A binder at this site on a Nudix hydrolase domain-containing protein from Actinomycetes faces a mixed chemical problem: it must cover exposed aromatic and aliphatic side chains while accommodating the charged groups and loop backbone beside them.

The target sequence is: MTVTGVNRLTSRVLLFDRDGRILLFLTKAPDSSGVARWLTPGGGVDKGESHLQAAIRELYEETGLLVADLGAPVWAHDFAVQWDAADHDTGHAEFFRLVVDAFEPSSELWTDDERVDVLTHRWWTGEELAATSDTYEPAELVEIAYPEHEHELP

The starting minibinder, 78 residues long, is: RRRNYDNETPDERRERLRIRALLEARLAVTYEEAKAKGLTADELLARFQAVHKEFGEEADSAIHVELLIEFVAAWKAQ

All structures here are computed, and each effect on binding is a judgment drawn from a model's assessment of the interface, not a measurement.

At the start, binder helices 2 and 3 lie against the target helix bearing Ile56, Arg57 and Tyr60 and the loop bearing Leu66. The binder's N-terminal loop reaches target Asp46 and Lys47. Each step mutates the current lead, the best binder so far.

Binder His64, in helix 3, only grazes target Tyr60 and Leu66. What does H64Y do?

Result: Predicted affinity falls, and the starting design stays. The tyrosine rests against target Tyr60, but binder Gln49 loses its hydrogen bond to the backbone of target Gly64. Accommodating the phenol group may disturb that neighboring contact.

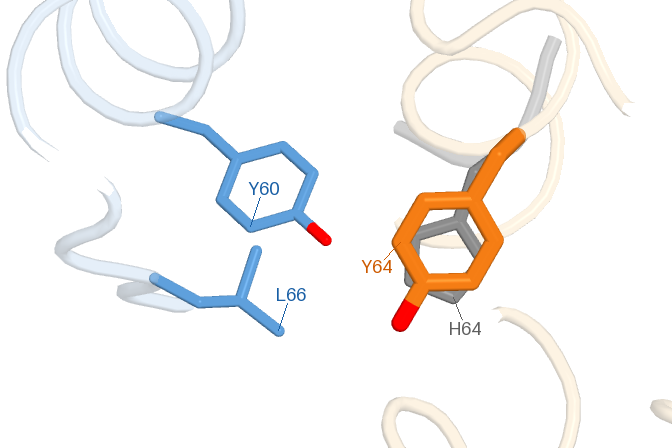
H64Y beside target Tyr60 and Leu66, with the old side chain gray, the new one orange and target residues blue. Here and below, any dashes link polar atoms that lie close in one sampled model; the description keeps to bonds found in a majority of the models.

Binder Ala62, also in helix 3, makes slight contact with target Arg57 and Glu61. How does A62R fare?

Result: The mutation is computed to be favorable and enters the current lead. Arginine hydrogen-bonds to the backbone of target Lys47 and lies against target Glu49 and Arg57. Its reach to that loop probably outweighs a lost salt bridge between binder Lys76 and target Asp69.

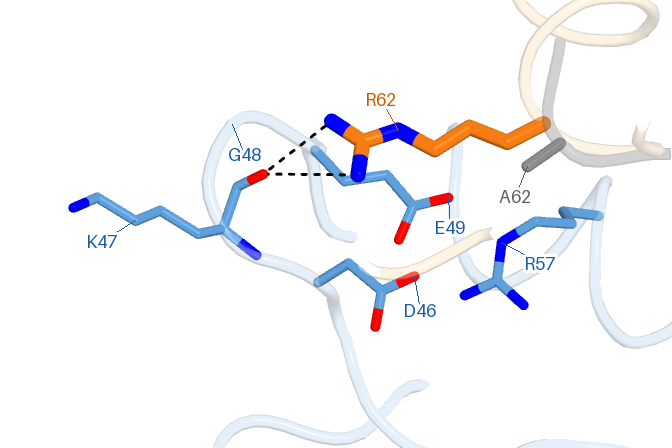
A62R with target Asp46, Lys47, Gly48, Glu49 and Arg57.

In helix 3, binder Ser61 sits against target Tyr60 and Glu61. What follows from S61I?

Result: Predicted affinity falls sharply, so serine stays. Isoleucine finds no steady contact, the binder shifts, and both the Arg62 hydrogen bond and the His64 packing that it offered the target are lost. A branched side chain seems too bulky here.

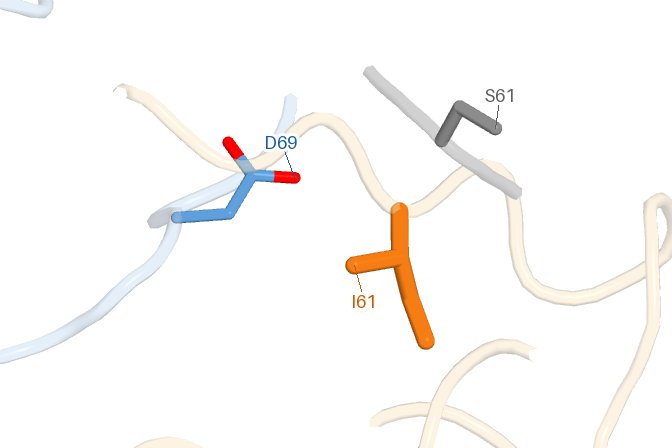
S61I with target Asp69, the old binder overlaid on the new pose.

Binder Arg1, in the N-terminal loop, brushes target Glu61 and Thr111. What is the effect of R1F?

Result: It is computed to be strongly unfavorable and is dropped. Phenylalanine has no lasting contact with the target, while binder Asp6 gains a salt bridge to target Lys47. These contacts do not explain so large a loss.

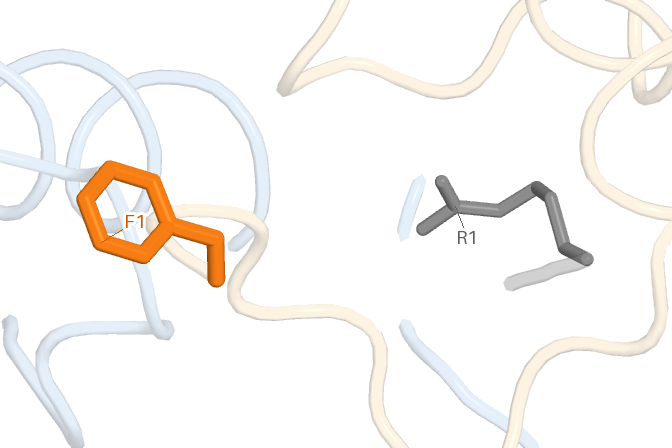
R1F, with the old binder overlaid on the new pose and no target residue near enough to draw.

Binder Arg62 hydrogen-bonds to the backbone of target Lys47 and contacts target Glu49 and Arg57. What happens with R62T?

Result: Predicted affinity falls steeply, and arginine is kept. Threonine only skims target Arg57 and Glu61, apparently too short to reach the loop. Contacts gained by binder Val65 with target Tyr60, and binder Lys76 with target Asp69, do not compensate.

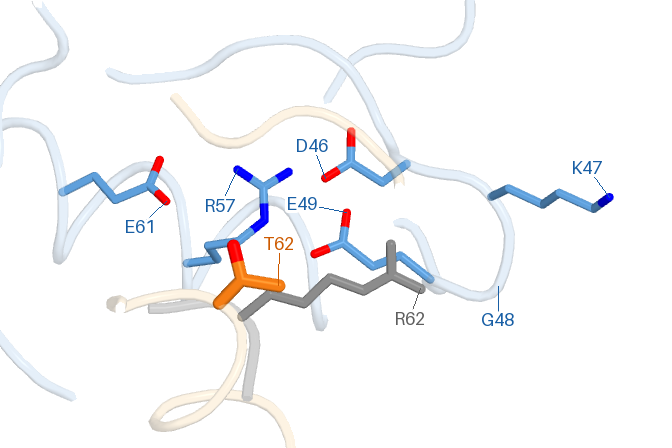
R62T with the target's Asp46 to Glu49 loop, Arg57 and Glu61.

How does R62Q compare, putting an amide in place of the same arginine and its bond to target Lys47?

Result: This mutation is computed to be unfavorable, leaving the current lead unchanged. Glutamine still meets target Glu49 but loses the backbone hydrogen bond and the packing against target Arg57. Hydrogen-bond donors alone seem insufficient without arginine's length or charge.

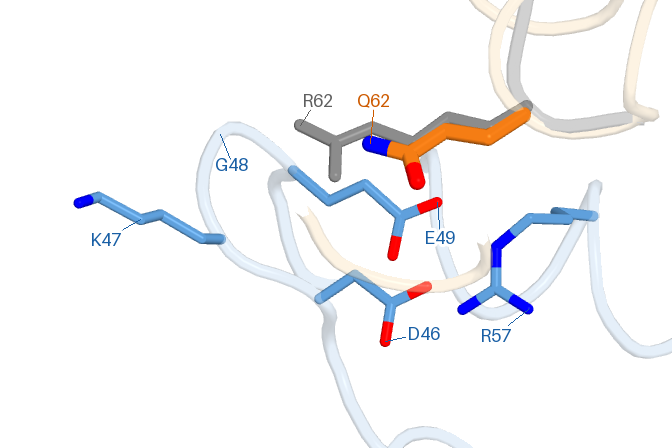
R62Q with target Asp46, Lys47, Gly48, Glu49 and Arg57.

What if binder Ser61, next to target Tyr60 and Glu61, takes on a positive charge through S61R?

Result: Predicted affinity falls a long way, and serine remains. Arginine touches target Arg57, Glu61 and Leu109 without forming a salt bridge, although binder Lys76 regains its own with target Asp69. Crowding, or repulsion from target Arg57, may cost more than the added contacts return.

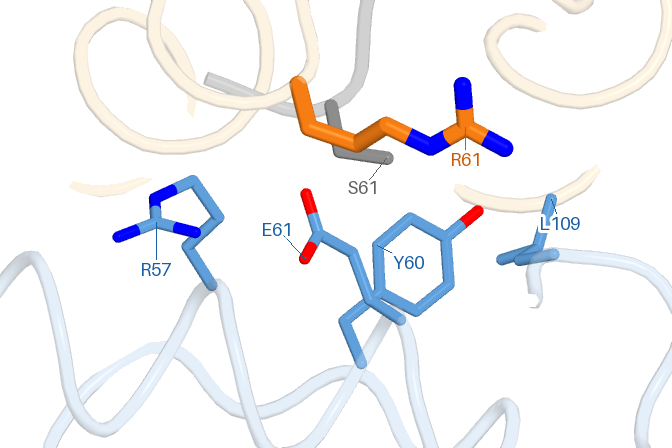
S61R among target Arg57, Tyr60, Glu61 and Leu109.

In the current lead, binder His64 rests against target Tyr60. Which way does H64F go?

Result: Predicted affinity rises, and H64F is carried forward with A62R. Phenylalanine covers both target Tyr60 and Leu66, while binder Arg2 gains a salt bridge to target Asp46 and settles against the like-charged target Arg57. A nonpolar ring probably suits this patch. Tyrosine's hydroxyl may have been its liability, though it was tried on an earlier lead.

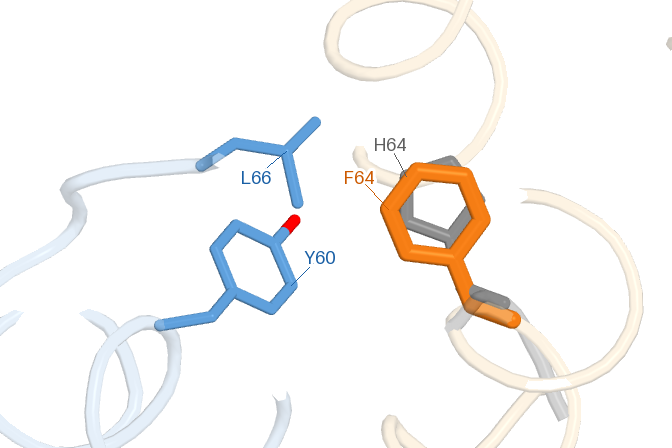
H64F beside target Tyr60 and Leu66.

Binder Arg62 now forms a salt bridge with target Asp46, alongside its contacts with target Lys47 and Arg57. What does R62S do?

Result: The step is computed to be unfavorable and is not kept. Serine hardly reaches target Glu49 and Arg57, and binder Arg2 loses its contacts too. Once more, a shorter side chain appears unable to hold the target loop.

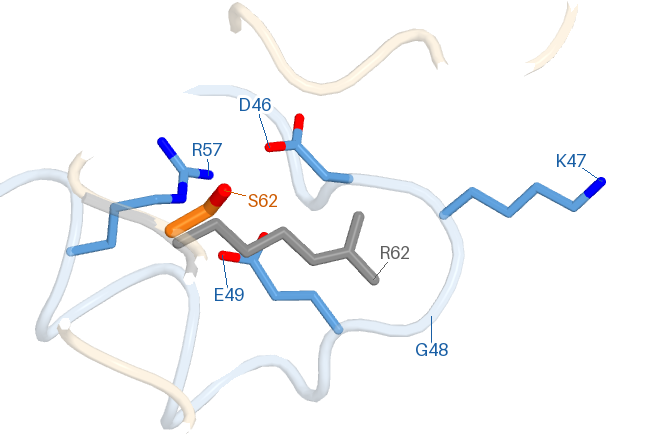
R62S with target Asp46, Lys47, Gly48, Glu49 and Arg57.

Binder Glu66, in helix 3, lightly touches target Gln53. How does E66S turn out?

Result: Predicted affinity falls, so glutamate stays. Serine makes the same faint contact. Binder Arg62 gains packing against target Asp46, while binder Arg2 leaves target Asp46 and Arg57. The cause may be indirect, since the local contact does not explain it.

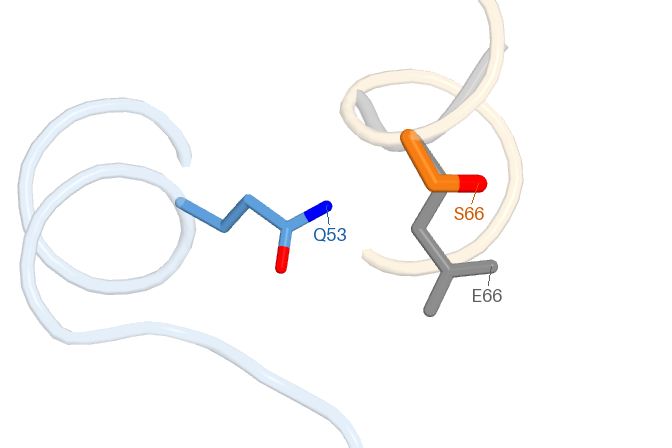
E66S near target Gln53.

Binder Arg1 has no steady target contact in the current lead. What comes of R1H?

Result: Predicted affinity is about unchanged, and the current lead stands. Histidine likewise finds no partner, and binder Arg2 loses its contacts. Arginine is evidently not essential at position 1 of this design, which leaves R1F unexplained.

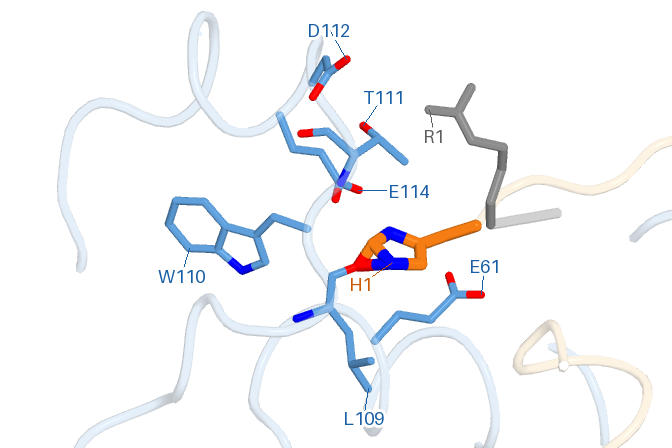
R1H with target Glu61, Leu109, Trp110, Thr111, Asp112 and Glu114.

In the same loop, binder Arg2 pairs with target Asp46 and lies against target Arg57. What is the effect of R2I?

Result: It is computed to be roughly neutral and is not adopted. Isoleucine makes no stable contact. The arginine's attraction to one target residue may have been offset by repulsion from the other.

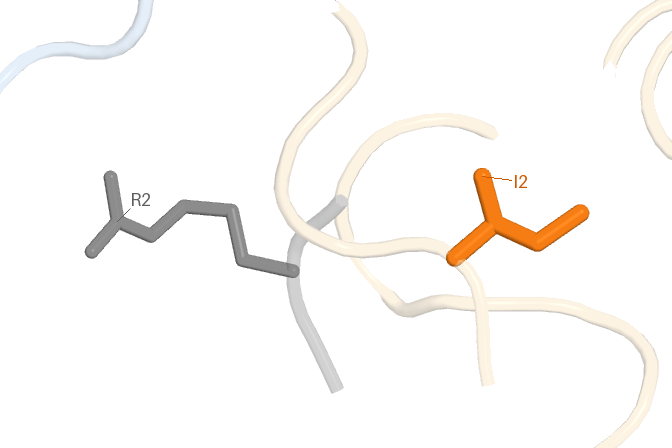
R2I, with the old binder overlaid on the new pose and no target residue near enough to draw.

Binder Leu45, in helix 2, covers target Leu66, Val67 and Ala68, while binder Arg62 engages target Asp46, Lys47 and Arg57. How does L45K+R62F fare?

Result: Predicted affinity falls, and neither mutation is kept. Lysine only grazes the leucine's former partners. Phenylalanine lies against target Asp46, Gly48, Glu49 and Arg57, without the salt bridge or hydrogen bond. Lost nonpolar packing, lost polar bonds or both could be responsible.

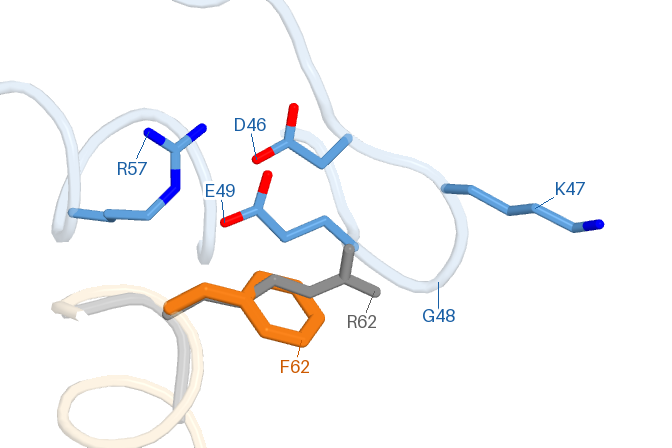
R62F with target Asp46, Lys47, Gly48, Glu49 and Arg57.

Binder Ser61 still sits against target Tyr60 and Glu61. What about the uncharged, polar mutation S61Q?

Result: It is computed to be unfavorable, so serine is retained. Glutamine keeps both partners, and binder Arg62 adds contact with target Glu49, so the contacts show no obvious defect. That all three larger replacements fare worse suggests limited room.

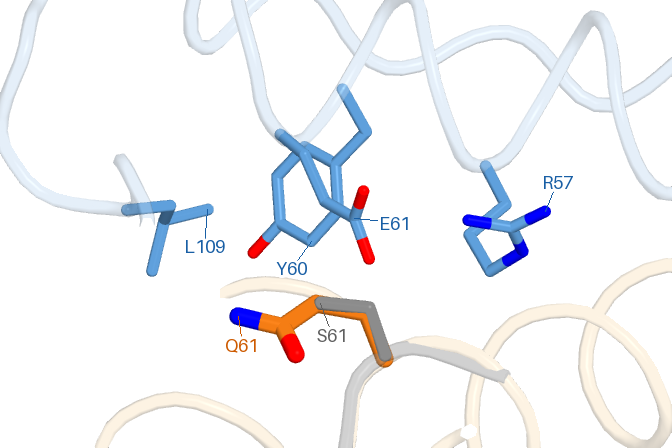
S61Q among target Arg57, Tyr60, Glu61 and Leu109.

In helix 3, binder Glu66 brushes target Gln53, and binder Ile69 presses against target Gln53 and Ile56. What does E66R+I69L do?

Result: Predicted affinity falls, and the pair is set aside. Arginine hydrogen-bonds to the backbone of target Gly48, and leucine adds target Ala68 to the old contacts. However, binder Ser61 loses its packing against target Tyr60, and binder Arg2 its hold on target Asp46 and Arg57. The new contacts may come at the expense of existing ones, but neither mutation can be singled out.

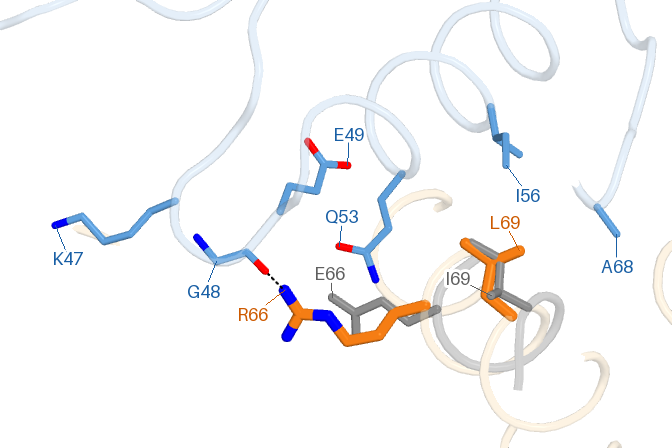
E66R+I69L with target Lys47, Gly48, Glu49, Gln53, Ile56 and Ala68.

Binder Asp6, in the N-terminal loop, just reaches target Lys47, and binder Leu68, in helix 3, meets target Leu66 and Ala68. What follows from D6E+L68V?

Result: The pair is computed to be favorable and joins the current lead. Glutamate lies against target Lys47, valine keeps contact with target Leu66 alone, and binder Arg2 disengages. A longer acidic side chain or a more compact nonpolar one could help, but their contributions cannot be separated.

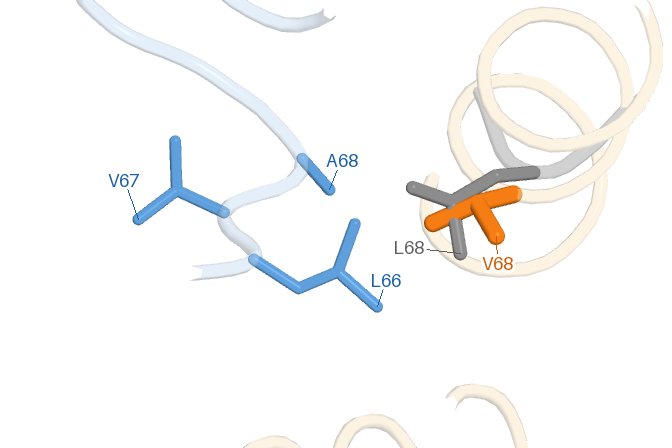
L68V beside target Leu66, Val67 and Ala68.

The best design overall carries D6E+A62R+H64F+L68V. Its predicted affinity is far above that of the start, and its interface is modelled with confidence.

Its sequence is: RRRNYENETPDERRERLRIRALLEARLAVTYEEAKAKGLTADELLARFQAVHKEFGEEADSRIFVELVIEFVAAWKAQ

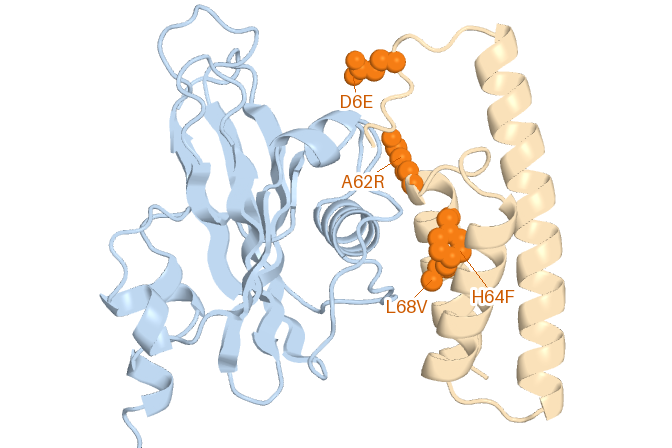
The whole final complex, with the target pale blue, the binder pale orange and side chains that differ from the start as orange spheres.

The predictions favor a binder with a nonpolar face over target Ile56, Tyr60, Leu66 and Ala68, supplied here by binder Leu45, Phe64, Val65, Val68, Ile69 and Val72. Beside it, binder Gln49 hydrogen-bonds to the backbone of target Gly64, binder His52 does so to target Tyr60, and binder Lys53 forms a salt bridge with target Glu108, though these three were never varied.

The clearest computed preferences lie in binder helix 3: a small serine at 61, an arginine at 62 that reaches the backbone of target Lys47, and a phenylalanine at 64 that spans target Tyr60 and Leu66. Binder Glu6 and Val68 are supported only as a pair, and glutamate is preferred to serine at 66. On the binder, the predictions argue against bulk at 61, shorter uncharged side chains at 62, tyrosine at 64 and, for unclear reasons, phenylalanine at 1.